Engineer: The target is an MmcQ/YjbR family DNA-binding protein from a Chloroflexota bacterium, possibly just one domain of it. Its sequence is: MPEFTHDPEMEPVLDNLMAGMPHVTKGKMFGYPGYKVNGKLAVGLFDVGLTAKVGAEKAQEVIGQPGVQAFEPMPGRVWKDWVHIVEDNLDDYAKHRALYEFAVQYVAENG

The starting binder is a nanobody, numbered sequentially rather than by an antibody scheme: EVQLVESGGGLVQAGGSLRLSCVASGINANLKYMAWYRQPPGNERDWVATIIRERIYYADSVKGRFTVSRDNAKNTLYLQMNSLEPEDTATYYCWDLRNKIWGQGTLVTVSS

A model of the two together, with the target as the first chain:
């Protein structure tokens, strides 16, 4: 496995995006910084960019939009409930705020 | 679609140097999220180095001997390999972390 687990420059980006979100707690999952709802990860760092748990239906709906792709944490293994958000410019992550908000609500309701 | 082509491999004596190139092409090609891997004969691919925007990370086995750089005007990622050892013998691949695309590889053979 690569020694690179996440881009540390993304941590301030994530913190800024999640500022003001109700009922989230910053934490880690397997060493990856992220924001949890009821102890379960909703939005986090992985590899490059951000991951968000939005559920399979929402994931199918948004995968393929600019900057939004399937989340494949290991080659050949797609996590159906998650999306991977990757942007070239750090300022562009704010364009996906609705997805981060959706993920927080989804995890609050469905775990 | 992004395509990656490595070159610069060859036979070199231990203690020598070699520079590998990885040329990226295609509509969304850029070099912000790239890595080098190598596959020794009969073994799995091993991580060598990763470049994320302006930060570069190296495997312990190559630190101080290998240097990653890029030339954005040529869309080319480089791996400068110095003080080569026989255990550096491998097929070297570049990897695009964003687009999840491997190059075809270039063989480096280091003789004693």
């Amino acid at each position: 496995m690569p020694e690179f687990t996440h881009d540390p420059e993304m941590e301030p980006v994530l913190d800024n995006l999640m500022a003001g979100m109700p009922h989230v707690t910053k934490g880690k999952m397997f060493g990856y910084p992220g924001y949890k709802v009821n102890g379960k990860l909703a939005v986090g760092l992985f590899d490059v960019g951000l991951t968000a748990k939005v559920g399979a239906e929402k994931a199918q709906e948004v995968i393929g939009q600019p900057g939004v792709q399937a989340f494949e944490p290991m080659p050949g293994r797609v996590w159906k409930d998650w999306v991977h958000i990757v942007e070239d410019n750090l300022d562009d992550y704010a364009k996906h705020r609705a997805l981060y908000e959706f993920a927080v609500q989804y995890v609050a309701e469905n775990g | 679609e992004v395509q990656l082509v490595e070159s610069g491999g060859g036979l070199v004596q231990a203690g020598g140097s070699l520079r590998l190139s990885c040329v990226a092409s295609g509509i969304n090609a850029n070099l912000k999220y790239m890595a080098w891997y190598r596959q020794p004969p009969g073994n799995e691919r091993d991580w060598v180095a990763t470049i994320i925007r302006e930060r570069i990370y190296y495997a312990d086995s190559v630190k101080g001997r290998f240097t990653v750089s890029r030339d954005n005007a040529k869309n080319t990622l480089y791996l400068q390999m110095n003080s080569l050892e026989p255990e550096d013998t491998a097929t070297y691949y570049c990897w695009d972390l964003r687009n999840k695309i491997w190059g075809q590889g270039t063989l480096v053979t280091v003789s004693s």

What is the site like?

Analyst: It is mostly loops, with a few helix and strand residues, and it mixes acidic side chains with hydrophobic ones. All structures and binding effects here are predicted by computation, not measured in a laboratory. The starting nanobody, our initial baseline, has no reliable pose on the target.

Engineer: What does K100G in CDR3 do?

Analyst: It underperforms in silico. The mutation removes a positive charge and loosens the backbone, but neither version docks convincingly, so contacts cannot explain the result. The baseline stays.

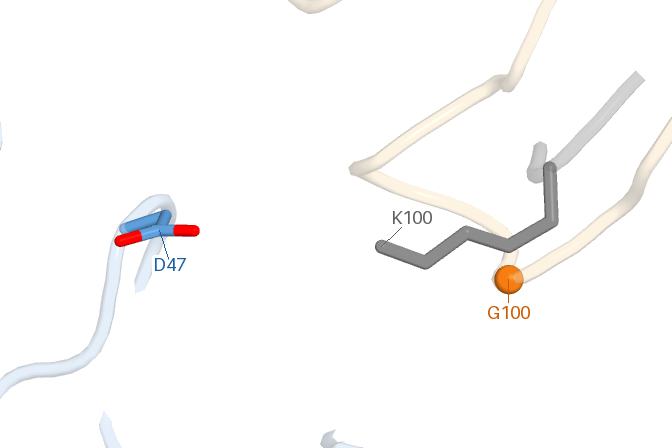
K100G near target Asp47, with the old side chain in gray, the new one in orange and target residues in blue. Throughout, dashed lines are the polar contacts of just the one model drawn; the text follows the consensus of the predictions, so the two can differ.

Engineer: And I52D, in CDR2?

Analyst: Predicted affinity is lower, so it is not kept. Again there is no dependable pose to compare, although trading a hydrophobic side chain for a carboxylate may be a poor match for an acidic site.

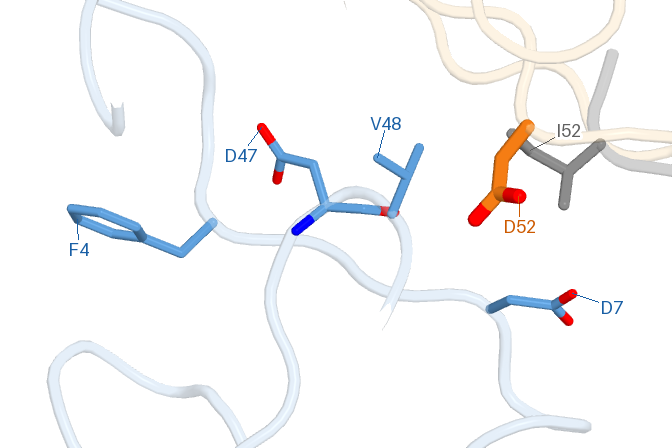
I52D with target Phe4, Asp7, Asp47 and Val48.

Engineer: How about L97F in CDR3?

Analyst: That is expected to be a stronger binder. A defined pose appears, with the binder's Phe97 resting against target Phe4, Asp47 and Val48. The broad aromatic ring probably covers this partly hydrophobic patch better than leucine. L97F enters the baseline.

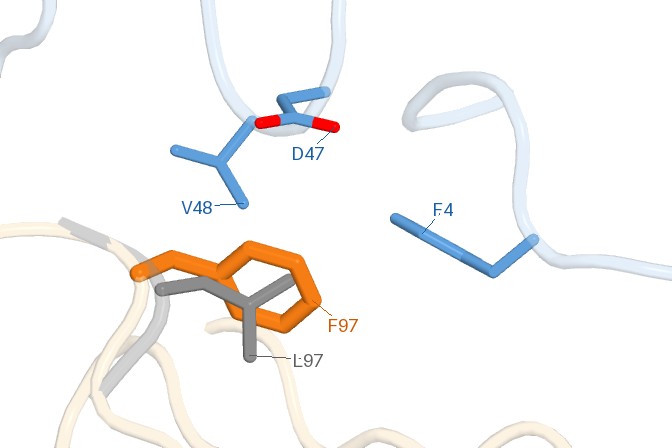
L97F with target Phe4, Asp47 and Val48.

Engineer: What happens with Y57W in CDR2?

Analyst: Predicted affinity is much lower. The binder's Tyr57 lies against target Phe4 and Pro8, and with tryptophan the pose becomes uncertain. The larger ring may be hard to accommodate in this particular design, so Tyr57 stays.

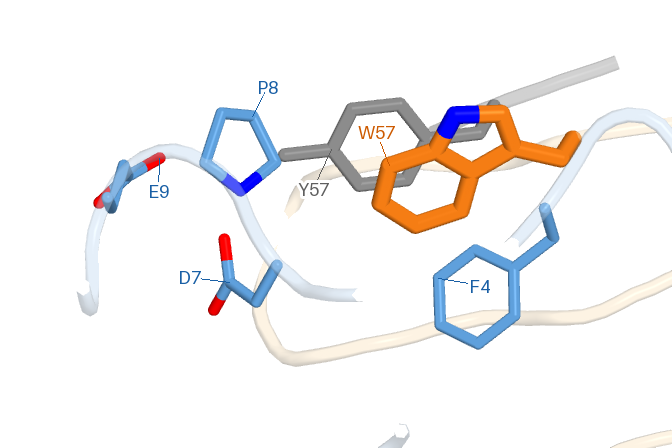
Y57W with target Phe4, Asp7, Pro8 and Glu9.

Engineer: And R53G, in the same loop?

Analyst: It underperforms badly in silico and is dropped. The binder's Arg53 forms salt bridges with target Asp7 and Glu9 and touches Leu90. Glycine offers neither charge nor reach, which plausibly explains why no clear pose remains.

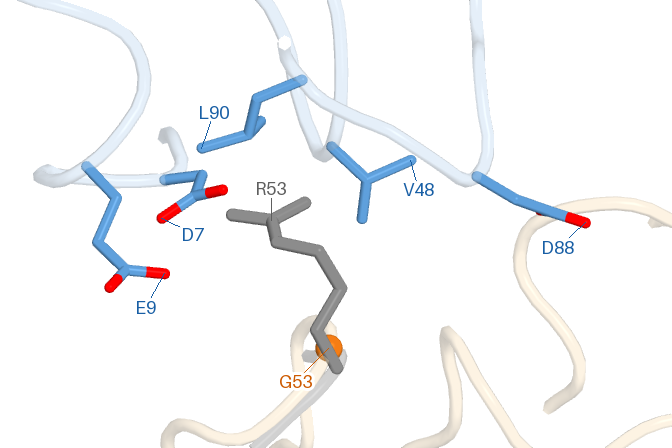
R53G, overlaid on the earlier design's pose, with target Asp7, Glu9, Val48, Asp88 and Leu90.

Engineer: What about R98N in CDR3?

Analyst: This is expected to be a weaker binder. The binder's Arg98 leans on target Val86 and forms a salt bridge with Asp88, whereas asparagine only grazes Val48, Gln69 and Val86. It is apparently too short and lacks the charge to do the same job. Arg98 stays.

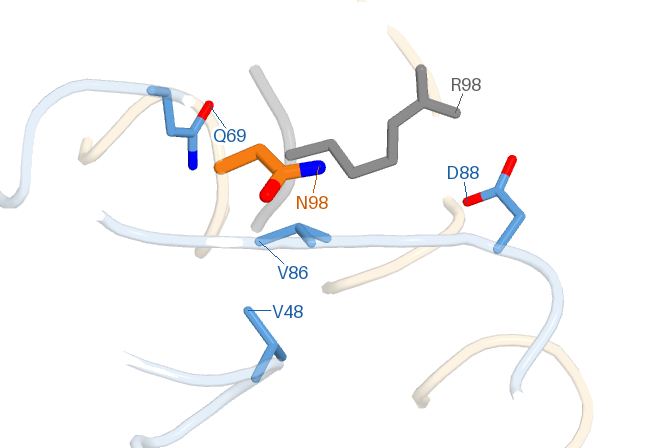
R98N with target Val48, Gln69, Val86 and Asp88.

Engineer: This step pairs R55L in CDR2 with F97V. How does it fare?

Analyst: Its predicted affinity is far lower, and neither mutation is kept. The variant has no settled pose. Leucine cannot reproduce the salt bridge from binder Arg55 to target Glu9, and valine is much smaller than the ring that covers target Phe4, Asp47 and Val48. Either could be responsible.

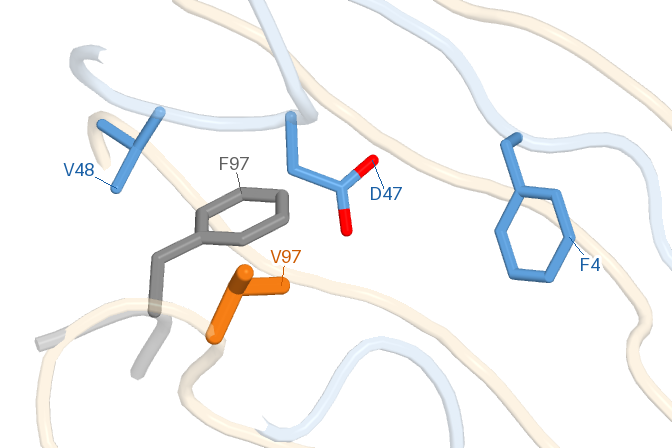
F97V with target Phe4, Asp47 and Val48.

Engineer: What does N30D do in CDR1?

Analyst: It is expected to be a much weaker binder, so it is dropped. The binder's Asn30 only brushes target Asp88, yet with aspartate the pose is no longer reliable. The shapes are nearly identical, which suggests repulsion between neighbouring negative charges.

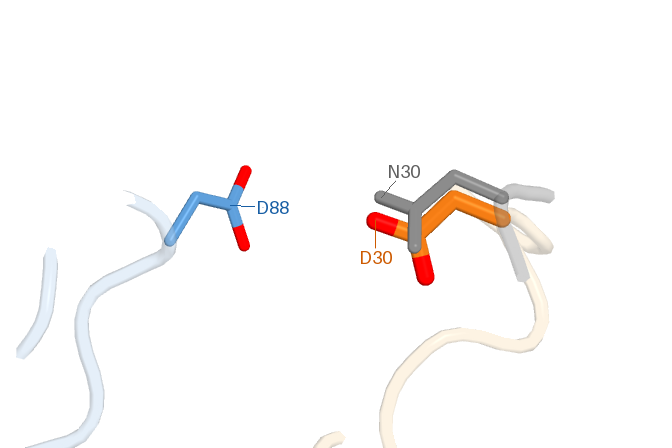
N30D with target Asp88.

Engineer: And R55K/F97I?

Analyst: The pair underperforms in silico. The binder's Lys55 still touches target Glu9, but without the salt bridge. Ile97 reaches only target Val48, giving up Phe4 and Asp47, and framework Trp47 loses touch with target Glu3. These conservative swaps leave a thinner interface, though their effects cannot be separated. The baseline is unchanged.

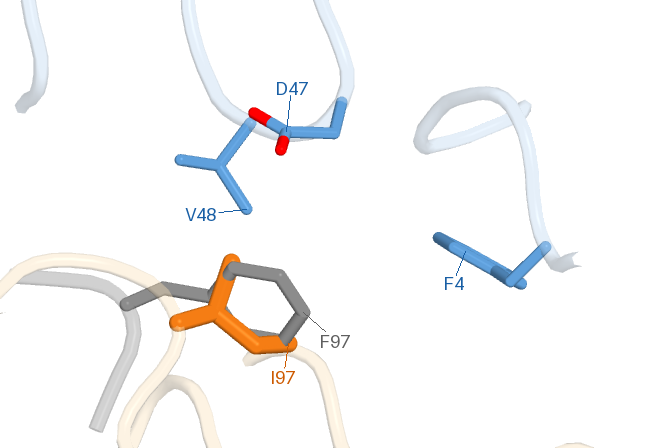
F97I with target Phe4, Asp47 and Val48.

Engineer: What comes of R53G/F97L?

Analyst: Predicted affinity is lower, and the pair is not kept. The binder's Gly53 just skims target Asp7, without arginine's salt bridges, while Leu97 keeps target Phe4 and Val48 but loses Asp47.

The pose also shifts. Binder Tyr33 leaves target Val86 and the Glu87 backbone to touch and hydrogen-bond with Asp7. Binder Lys32 leaves target Asp88, and Lys100 gains a hydrogen bond to target Gln69. This rearrangement may be why the drop is smaller than with R53G alone.

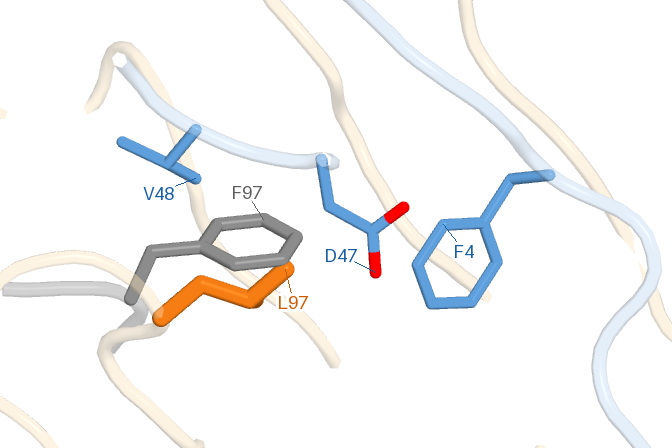
F97L with target Phe4, Asp47 and Val48.

Engineer: How about T50L/Y57H, both in CDR2?

Analyst: That underperforms by a wide margin in silico. The binder's Thr50 and Tyr57 both sit against target Phe4, with Tyr57 also on Pro8, and the variant has no trustworthy pose. Leucine may crowd the spot, or histidine may offer too little hydrophobic surface. Neither carries forward.

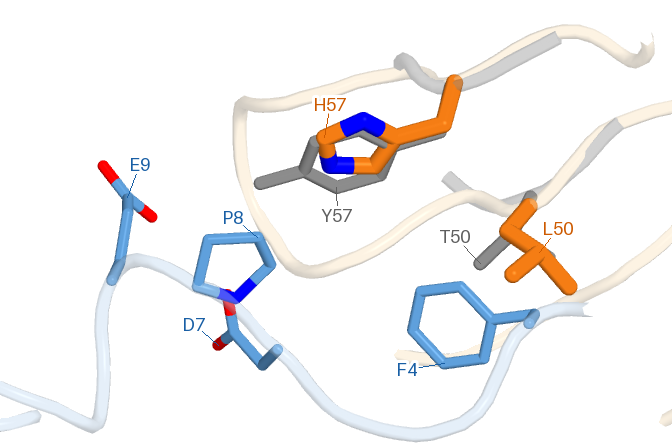
T50L/Y57H, overlaid on the earlier design's pose, with target Phe4, Asp7, Pro8 and Glu9.

Engineer: What about Y57W/K100R?

Analyst: Together they outperform the baseline in silico, and both are adopted. The binder's Trp57 meets target Phe4 and Pro8, as tyrosine does. Lys100 only grazes target Gln69, Glu72 and His84, whereas Arg100 forms a salt bridge with Asp47. Meanwhile, binder Ile52 loses contact with target Val48, and Arg55 loses its salt bridge to Glu9.

Y57W alone does poorly on the same baseline, so K100R makes the difference, probably through its new ion pair. Whether tryptophan helps alongside it is unknown.

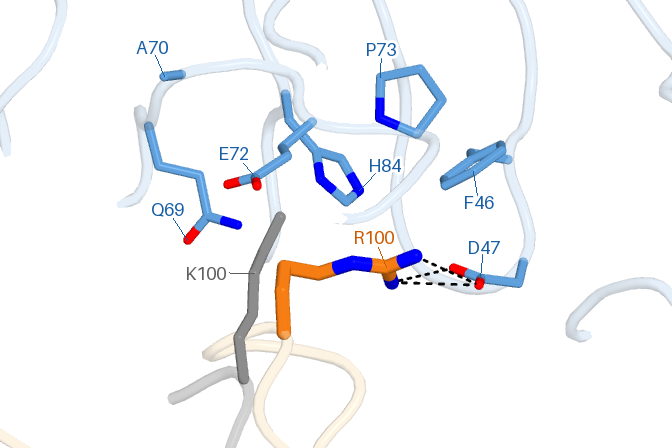
K100R with target Phe46, Asp47, Gln69, Ala70, Glu72, Pro73 and His84.

Engineer: And R53F/Y58F in CDR2?

Analyst: A much weaker binder is expected, so the baseline stands. No firm pose remains. The binder's Tyr58 has no lasting target contact, which makes R53F the likelier cause, since phenylalanine cannot form salt bridges with target Asp7 and Glu9. This step does not isolate it, though.

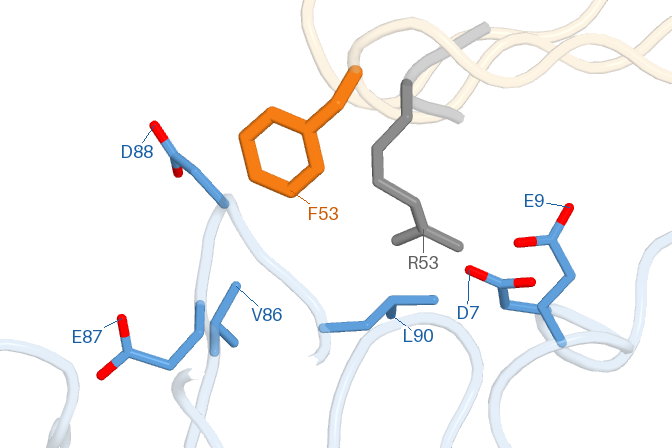
R53F with target Asp7, Glu9, Val86, Glu87, Asp88 and Leu90.

Engineer: What does R53T do on its own?

Analyst: Predicted affinity falls sharply, and Arg53 stays. Threonine is polar but short and neutral, and the pose becomes uncertain. Together with the glycine and phenylalanine variants, this suggests that target Asp7 and Glu9 need a long, positively charged partner.

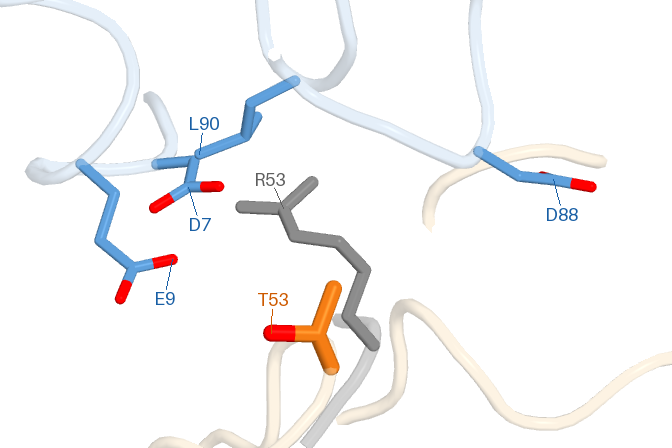
R53T with target Asp7, Glu9, Asp88 and Leu90.

Engineer: How does N30D fare on the current baseline?

Analyst: It strongly underperforms in silico here too and is not kept. The binder's Asn30 now hydrogen-bonds to target Asp88, and aspartate leaves no convincing pose. An amide can donate a hydrogen bond to that carboxylate, whereas another carboxylate would probably repel it.

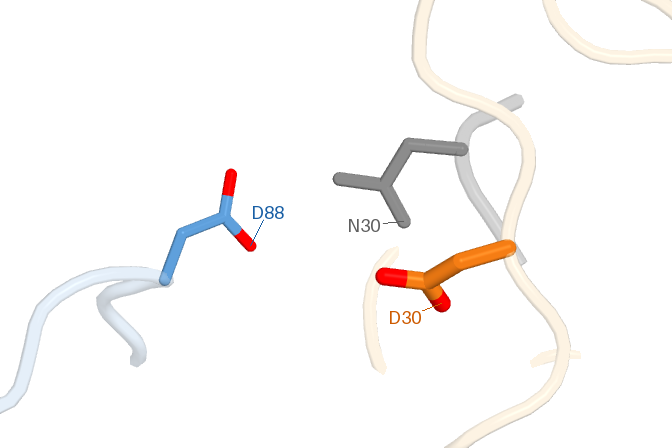
N30D with target Asp88.

Engineer: What about N28G/N99K, in CDR1 and CDR3?

Analyst: Predicted affinity is higher, and both join the baseline. Neither binder position holds a steady target contact before or after, so contacts do not explain the gain. Glycine might ease the loop's shape, or lysine might add long-range attraction to the acidic site, but neither can be credited alone.

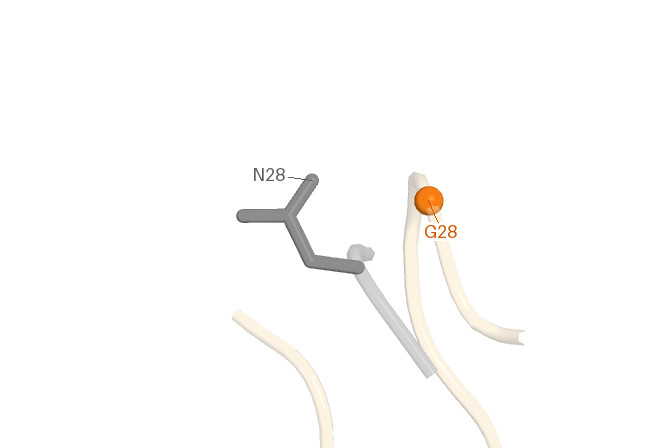
N28G, with no target residue close enough to be drawn.

Engineer: And F97Y/R98G in CDR3?

Analyst: The pair is expected to be a far weaker binder and is dropped. The binder's Tyr97 keeps the ring's contacts with target Phe4, Asp47 and Val48. Gly98 retains a backbone hydrogen bond to target Gln69 but loses the Val86 contact and the Asp88 salt bridge. A new hydrogen bond from binder Lys32 to the Asp88 backbone evidently does not compensate. Losing arginine is the likelier cause, as R98N suggests, though tyrosine's hydroxyl could also carry a cost.

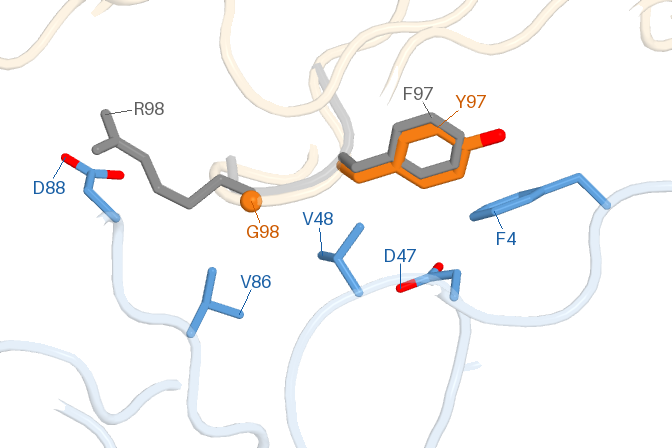
F97Y/R98G with target Phe4, Asp47, Val48, Val86 and Asp88.

Engineer: What does F97I do by itself?

Analyst: Its predicted affinity is much lower, so Phe97 stays. With isoleucine replacing the ring against target Phe4, Asp47 and Val48, this design has no dependable pose. Hydrophobicity alone seems insufficient, and the patch probably suits a broad, flat side chain.

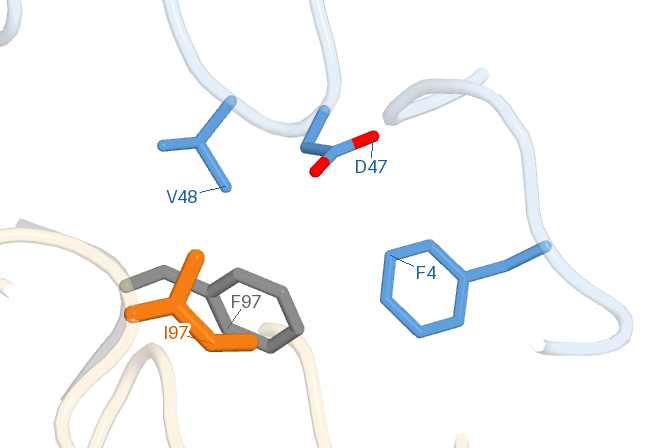
F97I with target Phe4, Asp47 and Val48.

Engineer: How about Y33W/R100F, in CDR1 and CDR3?

Analyst: It underperforms heavily in silico and is not kept. In the baseline, binder Tyr33 rests on target Val48 and Val86 and hydrogen-bonds to the Glu87 backbone, while Arg100 lies against target Phe46 and forms a salt bridge with Asp47. The variant cannot be placed reliably. Tryptophan is bulkier and lacks the hydroxyl, and phenylalanine lacks the charge, so either could be at fault.

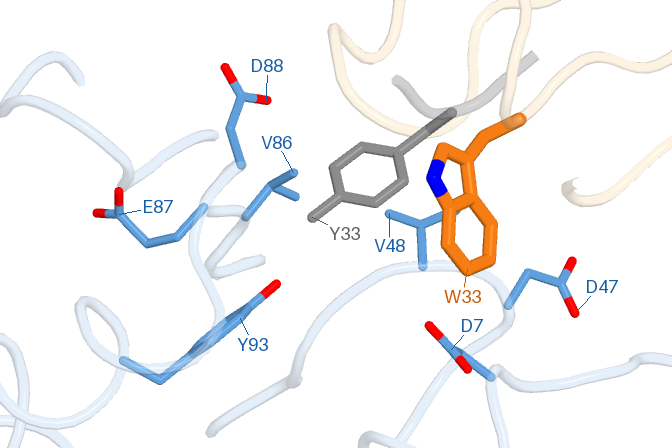
Y33W with target Asp7, Asp47, Val48, Val86, Glu87, Asp88 and Tyr93.

Engineer: Which design is best overall?

Analyst: The one carrying N28G/Y57W/L97F/N99K/K100R. It is expected to be a much stronger binder than the start, although its predicted interface is only moderately confident. Its sequence is: EVQLVESGGGLVQAGGSLRLSCVASGIGANLKYMAWYRQPPGNERDWVATIIRERIWYADSVKGRFTVSRDNAKNTLYLQMNSLEPEDTATYYCWDFRKRIWGQGTLVTVSS

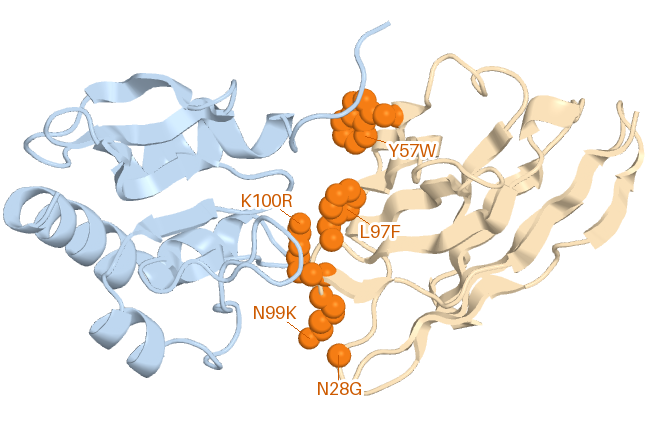
The final complex, with the target in pale blue, the binder in pale orange and side chains that differ from the start as orange spheres.

Engineer: So what does this target want from a binder?

Analyst: The predictions favor a hydrophobic core bordered by positive charges. On the binder, Phe97 covers target Phe4, Asp47 and Val48, while Trp47, Thr50, Ile52 and Trp57 also gather around Phe4. Tryptophan at binder position 57 is favored only in company with Arg100. Binder Tyr33 adds a ring against target Val48 and Val86 and a hydrogen bond to the Glu87 backbone.

Around that core, long arginine side chains on the binder meet the target's acids: Arg53 pairs with Asp7 and Glu9, Arg98 with Asp88, and Arg100 with Asp47. At the edges, binder Lys32 touches target Asp88 and framework Lys63 touches Met1.

The predictions disfavor neutral replacements for those arginines, aliphatic side chains at binder position 97, and aspartate at binder positions 30 and 52.